Substitutions in a nanobody directed at a Verrucomicrobiota HEAT repeat protein

The nanobody covered a largely helical surface of a HEAT repeat domain-containing protein from Verrucomicrobiota, where nonpolar side chains lay among charged ones beside a loop. All structures and binding outcomes described here were predicted computationally, and none was measured.

Target sequence: MKMIKKMAFGLFLSWFLICTGCGGDKYPTEMTLEDAPETIAEAFKDEKNSNIKSMANRATQLLKAKNYTSAHGVLKQLMSLPDLNSDQRDLIAGGLMVVAENLQSAAEQGNAAAGQYLKMQSFGK

Starting nanobody: QVQLVESGGGLVQPGGSLRLSCAASGFALRDDWMTWVRQAPGKGPEWIAVIFESGYLYRTDSTKGRFTISRDNAKNTLYLQMTSLKPEDTALYYCAKVKFGSLDLEIEYRGPGTQVTVSS

Structure prediction before any mutation:
Amino acid sequence: MKMIKKMAFGLFLSWFLICTGCGGDKYPTEMTLEDAPETIAEAFKDEKNSNIKSMANRATQLLKAKNYTSAHGVLKQLMSLPDLNSDQRDLIAGGLMVVAENLQSAAEQGNAAAGQYLKMQSFGK
Amino acid sequence: QVQLVESGGGLVQPGGSLRLSCAASGFALRDDWMTWVRQAPGKGPEWIAVIFESGYLYRTDSTKGRFTISRDNAKNTLYLQMTSLKPEDTALYYCAKVKFGSLDLEIEYRGPGTQVTVSS
Repeated sequence: MKMIKKMAFGLFLSWFLICTGCGGDKYPTEMTLEDAPETIAEAFKDEKNSNIKSMANRATQLLKAKNYTSAHGVLKQLMSLPDLNSDQRDLIAGGLMVVAENLQSAAEQGNAAAGQYLKMQSFGK
Repeated sequence: QVQLVESGGGLVQPGGSLRLSCAASGFALRDDWMTWVRQAPGKGPEWIAVIFESGYLYRTDSTKGRFTISRDNAKNTLYLQMTSLKPEDTALYYCAKVKFGSLDLEIEYRGPGTQVTVSS
């Protein structure tokens, strides 16, 4: 009889082993504003360029503080830098999109700071 | 030569489902940012969903619980699964290849689109 190997070594019926399959993914499949700070921080944890690392840290601090206009600005600056790897680039782009959607919603609900910021973004076009 | 060809659109009643396909040739989908965009008559384009090179996703809130973007890299095909369709979803739907690194999702190539009409 060939052993039916389930791929998972240490497959026990206990719930302590049920979570061993959860640790394979480095990033969530889809970013939310709530998890964006940790997701972006993870993408830059091993970054060697101190300027890039510093900007990523500032972006995560602004996201944690829910300062979305400043976070959007820093994320755009970070995205414009050379030598990002594909994970870093993709996660910053996702972060920009979720932040921009939040700013648009806030502006539609009467948030003046969000509205002013979005007008300034479109002015350069 | 890059080519994108959508299919799977049609007339469907409210509450129905459709699966749109986008067959790509001339490039590998896995290497690019791909998006589904819809355009209703008299309105500007609306980005519905993006799948990034890494497989990471973005979806707009208006369709987040109803529409799902995915890809099959072996078939070089992009998909949009739509459920719980509403009359407001009536539009021309097209897939697009985004210009590398574009924060504004500037479209480099797009297909001709497939019409989705949701009407009783």

Residues were numbered sequentially along each chain, not by an antibody scheme. Each mutant was made from and compared with the reference, meaning the best design up to that point, initially the starting nanobody.

F52->V in CDR2 was predicted to bind far worse. The phenylalanine had rested against target D90, A93, G94 and M97, and the mutant could not be placed reliably. Alanine and glycine leave a flat patch on a helix, which a ring probably covered better than a short, branched side chain.

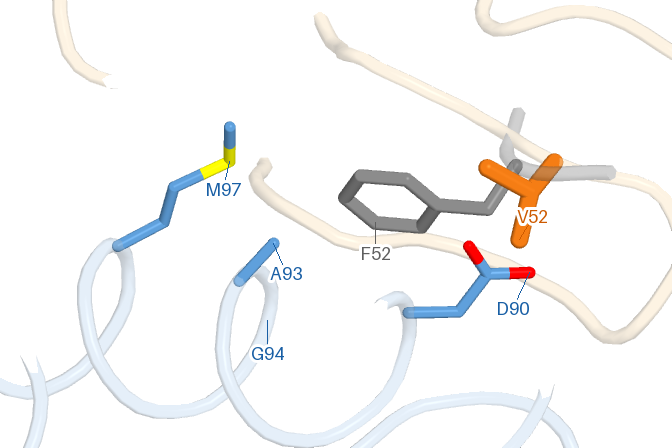
F52->V overlaid on the reference pose, with the old side chain in gray, the new one in orange, and target D90, A93, G94 and M97 in blue. Each close-up shows one of several predicted models, with close polar atoms joined by dashes; the discussion ignores those that don't recur across predictions.

W33->Q in CDR1 was predicted to diminish binding. Tryptophan had contacted target M79, R89 and A93 and hydrogen-bonded to D90. Glutamine can also donate a hydrogen bond but lacks the broad ring, which may explain why no dependable binding mode emerged.

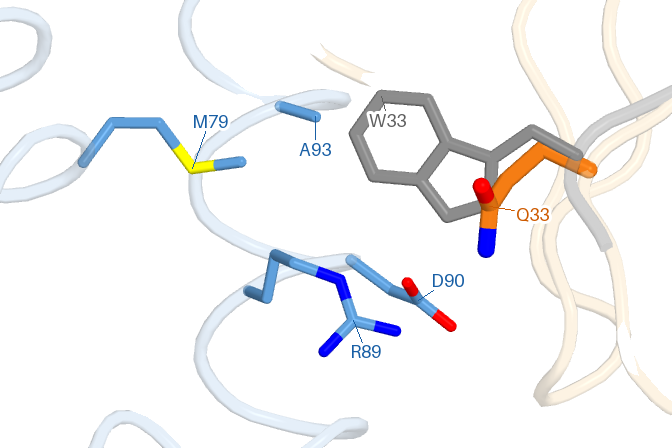
W33->Q overlaid on the reference pose, with target M79, R89, D90 and A93.

With F52->H, L57->W, R59->K and L105->Y together, the modelled interface deteriorated sharply. Besides the F52 patch, this set involved binder L57's backbone hydrogen bond to target T29, R59's salt bridge to target E30 and L105's contact with target M97. The mutant's orientation was uncertain, and no single substitution could be blamed.

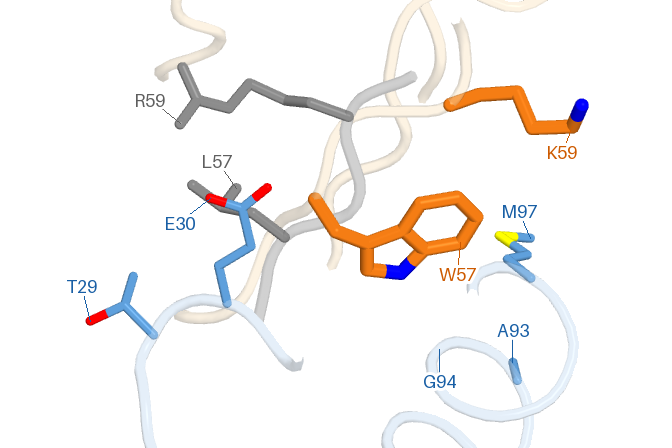
L57->W and R59->K overlaid on the reference pose, with target T29, E30, A93, G94 and M97.

L57->N in CDR2 was predicted to be neutral, and the reference stood. Both residues made the same backbone-to-backbone hydrogen bond with target T29, which presumably depended little on the side chain.

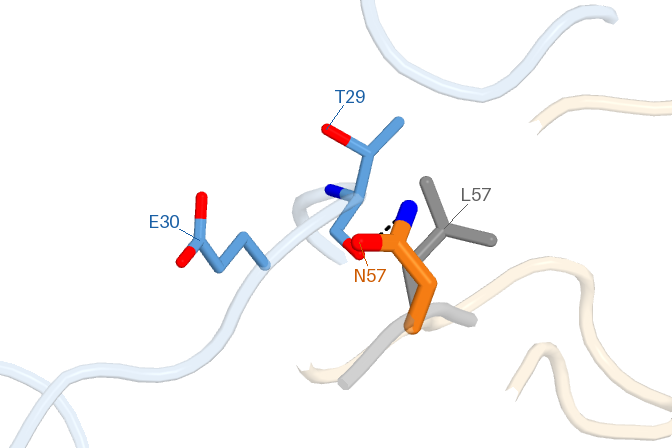
L57->N beside target T29 and E30.

Y56->R in CDR2 was predicted to boost binding greatly. Tyrosine had lain along the target loop from P28 to M31 and against L91, hydrogen-bonding to the M31 backbone. Arginine contacted target Y27, T29 and L91 and formed salt bridges with D25, D87 and D90. A positive charge within this acidic cluster was the likely benefit, and the mutant became the reference.

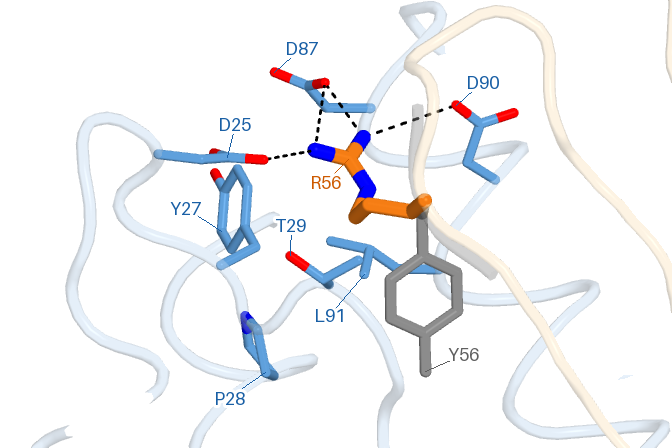
Y56->R among target D25, Y27, P28, T29, D87, D90 and L91.

The mutant combining F52->Y, S54->T, G55->A and R56->G was expected to be a much weaker binder. It found no well-defined position on the target. Glycine could not supply the salt bridges of binder R56, and an added hydroxyl at position 52 may have crowded the target helix, but these effects were not separated.

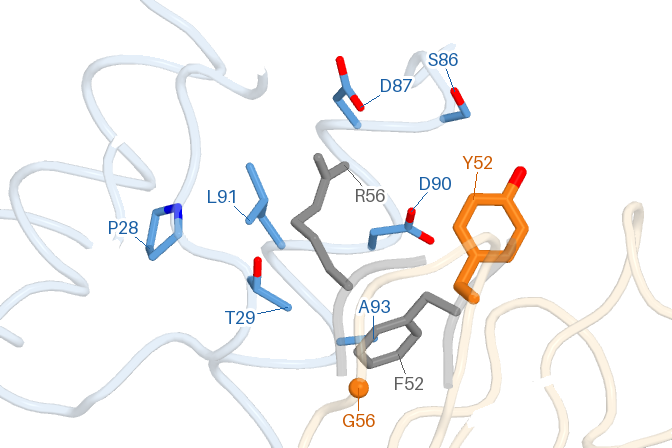
R56->G and F52->Y overlaid on the reference pose, with target P28, T29, S86, D87, D90, L91 and A93.

Y58->N in CDR2 was predicted to be deleterious. Tyrosine had covered target M97 and V98 and hydrogen-bonded to E101. The binder shifted, and asparagine instead met target G94 and bonded to the M31 backbone. These contacts apparently did not compensate for a ring that spanned nonpolar surface and delivered a hydroxyl to an acid.

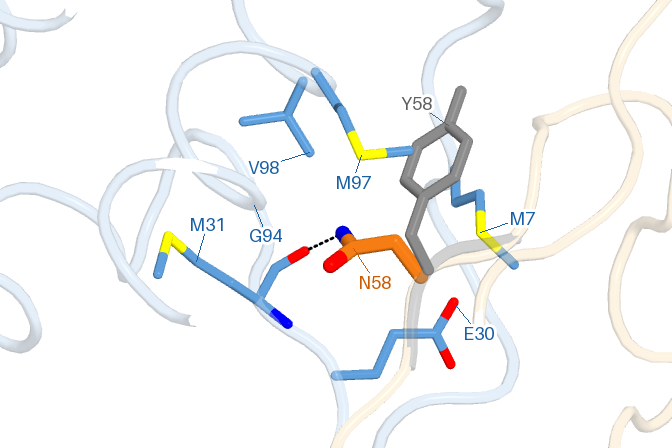
Y58->N with the reference binder overlaid on the new pose, near target E30, M31, G94, M97 and V98.

Together, F52->K, S54->Y, R56->N and Y58->W were predicted to diminish binding severely. No trustworthy complex was obtained, so the new contacts were unknown. Possible causes included a charge on the patch that binder F52 had covered and the removal of arginine from the target's acidic cluster.

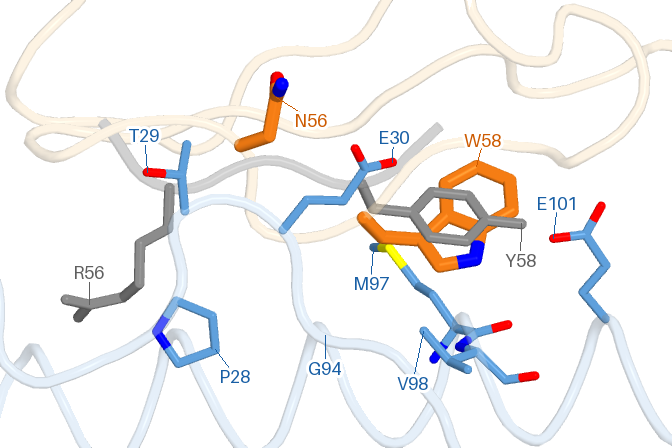
R56->N and Y58->W overlaid on the reference pose, with target P28, T29, E30, G94, M97, V98 and E101.

L103->R in CDR3 was predicted to bind better and was carried forward. In the reference, leucine had touched target K76 and S80, whereas arginine made a backbone hydrogen bond with K76. Elsewhere, binder W47 gained contact with target M97, and binder F100 with target M79 and S80. Arginine formed no salt bridge, so the gain may have reflected this wider adjustment.

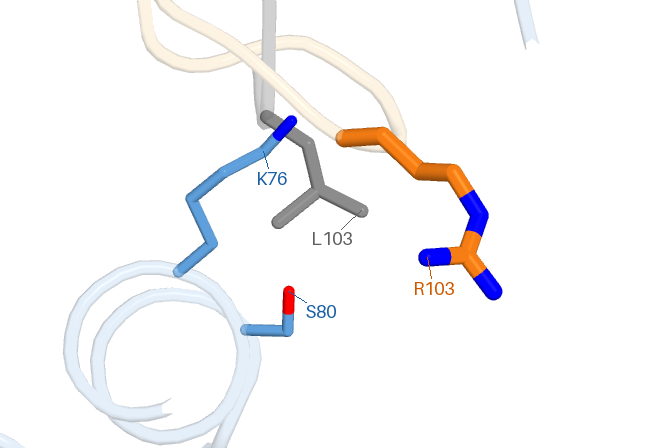
L103->R beside target K76 and S80.

When D32->N, S54->T, R56->L and F100->K were combined, the modelled interface improved, and all four entered the reference. Threonine kept serine's hydrogen bonds to target D90 and added packing against S86, D87 and D90. Leucine gave up arginine's salt bridges and nestled among target E30, M31, D90 and L91, suggesting that nonpolar packing could also serve at position 56. Binder E53 gained bonds to target S86, R89 and D90. Position 32 made no lasting contact before or after, while binder K100 lost the ring's packing on target M79 and S80 and sat near the like-charged R89. The gain could not be assigned to any one substitution.

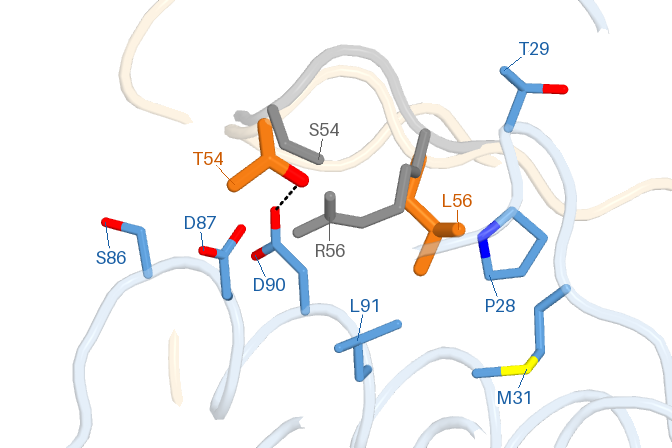
R56->L and S54->T among target P28, T29, M31, S86, D87, D90 and L91.

The mutant carrying L56->V, L57->F, G101->R and S102->R was predicted to bind worse. Valine kept target M31 and L91 and reached Y27, but lost E30 and D90. Phenylalanine preserved the backbone bonds to target T29 and M31. In CDR3, R101 only grazed target M79, and R102 met target S80 and P82. Binder E53 lost its salt bridge to target R89, and binder T60 its hydrogen bond to target E101, losses that perhaps outweighed the added packing.

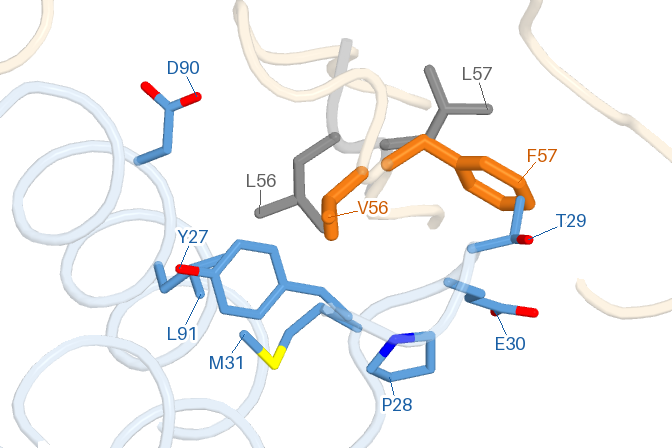
L56->V and L57->F with target Y27, P28, T29, E30, M31, D90 and L91.

E53->D, L57->I, R103->I and D104->T were jointly predicted to be deleterious. The shorter aspartate retained the salt bridge to target R89 but lost hydrogen bonds to S86 and D90. Binder I57 behaved like leucine, and I103 gave up a hydrogen bond to target S80 while gaining contact with target L96. Binder D104 had formed a salt bridge with target K76 and a backbone bond with target G124, and threonine kept neither. The loss of polar pairings was a plausible cause.

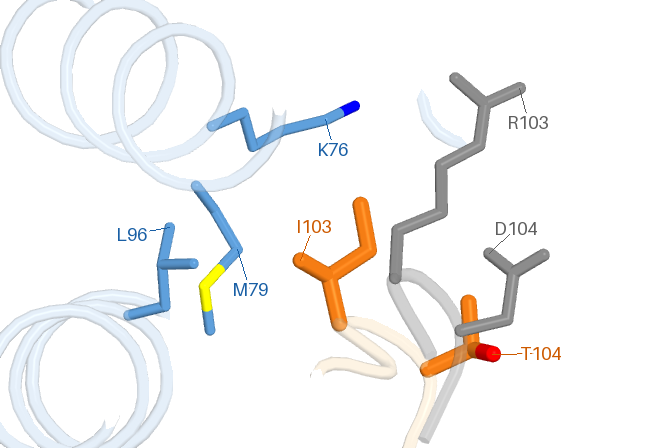
R103->I and D104->T with the reference binder overlaid on the new pose, near target K76, M79 and L96.

W33->I was expected to give a far weaker binder. Isoleucine made no persistent contact where tryptophan had spanned target M79, R89 and A93 and bonded to D90. Taken with the glutamine mutant, this suggested that neither polarity nor hydrophobicity alone could replace the large indole ring.

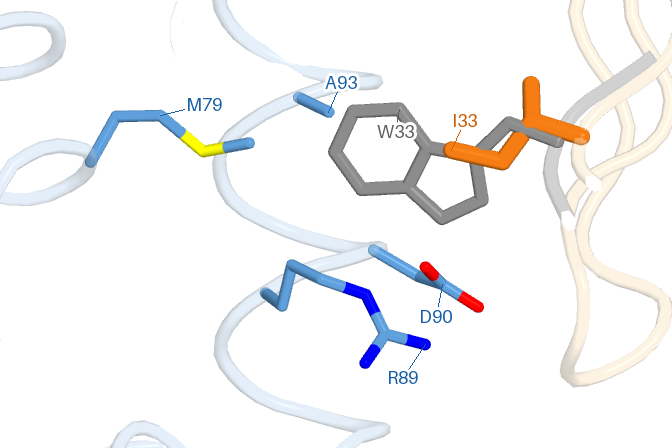
W33->I facing target M79, R89, D90 and A93.

With W33->N, Y58->I, G101->W and D104->Y, the modelled interface deteriorated greatly. The binder moved, asparagine did not engage the target, and isoleucine lay against target M31 and G94 instead of M97, V98 and E101. Binder W101 reached target R89, but Y104 lost the salt bridge to target K76 and merely brushed S122 and F123. The result was consistent with the single substitutions at binder positions 33 and 58.

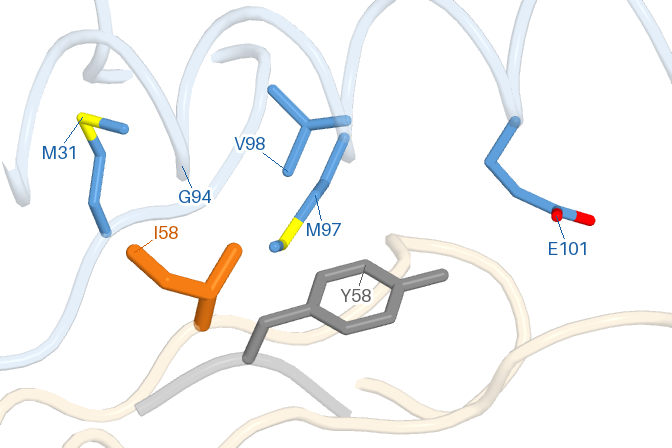
Y58->I with target M31, G94, M97, V98 and E101.

L105->I in CDR3 left predicted binding essentially unchanged and was not retained. Both isomers contacted target L96 and M97, with isoleucine touching A93 in place of F123, so either appeared to suit this nonpolar patch.

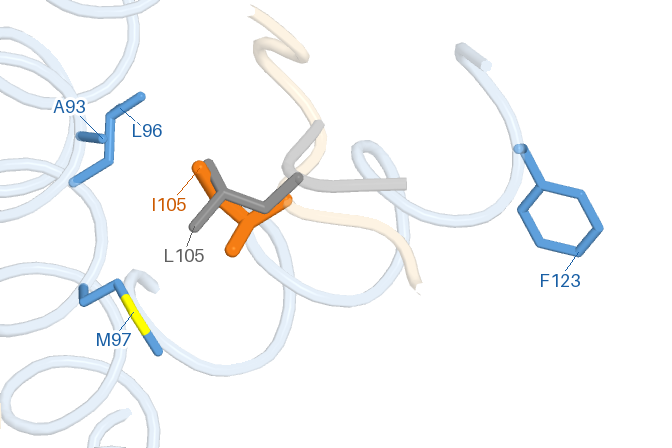
L105->I beside target A93, L96, M97 and F123.

The best design overall differed from the start by D32->N, S54->T, Y56->L (by way of arginine), F100->K and L103->R. It was predicted to bind far better than the starting nanobody, and its interface was modelled with confidence.

Final nanobody: QVQLVESGGGLVQPGGSLRLSCAASGFALRDNWMTWVRQAPGKGPEWIAVIFETGLLYRTDSTKGRFTISRDNAKNTLYLQMTSLKPEDTALYYCAKVKKGSRDLEIEYRGPGTQVTVSS

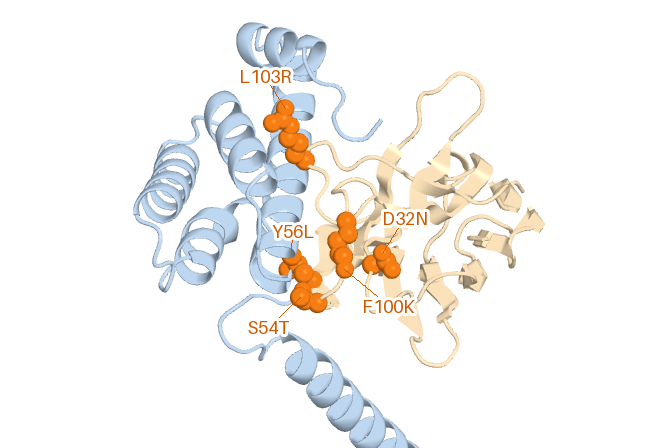
The whole final complex, with the target in pale blue, the binder in pale orange and side chains that differ from the start as orange spheres.

Overall, the predictions favored a binder with three aromatic anchors: W33 across target M79, R89 and A93 with a bond to D90, F52 on the flat patch at target A93 and G94, and Y58 over target M97 and V98 with a bond to E101. Around them, the preferred design placed polar partners, with binder E53 at target R89, T54 at target D90, R59 at target E30 and D104 at target K76. Binder position 56 was served by arginine facing the acidic cluster or, alongside other substitutions, by leucine against target M31 and L91. Arginine was preferred to leucine at 103, either leucine or isoleucine suited 105, and 57 appeared to act mainly through its backbone. The predictions argued against smaller side chains at the aromatic anchors and, less directly, against combinations that broke the surrounding salt bridges and hydrogen bonds.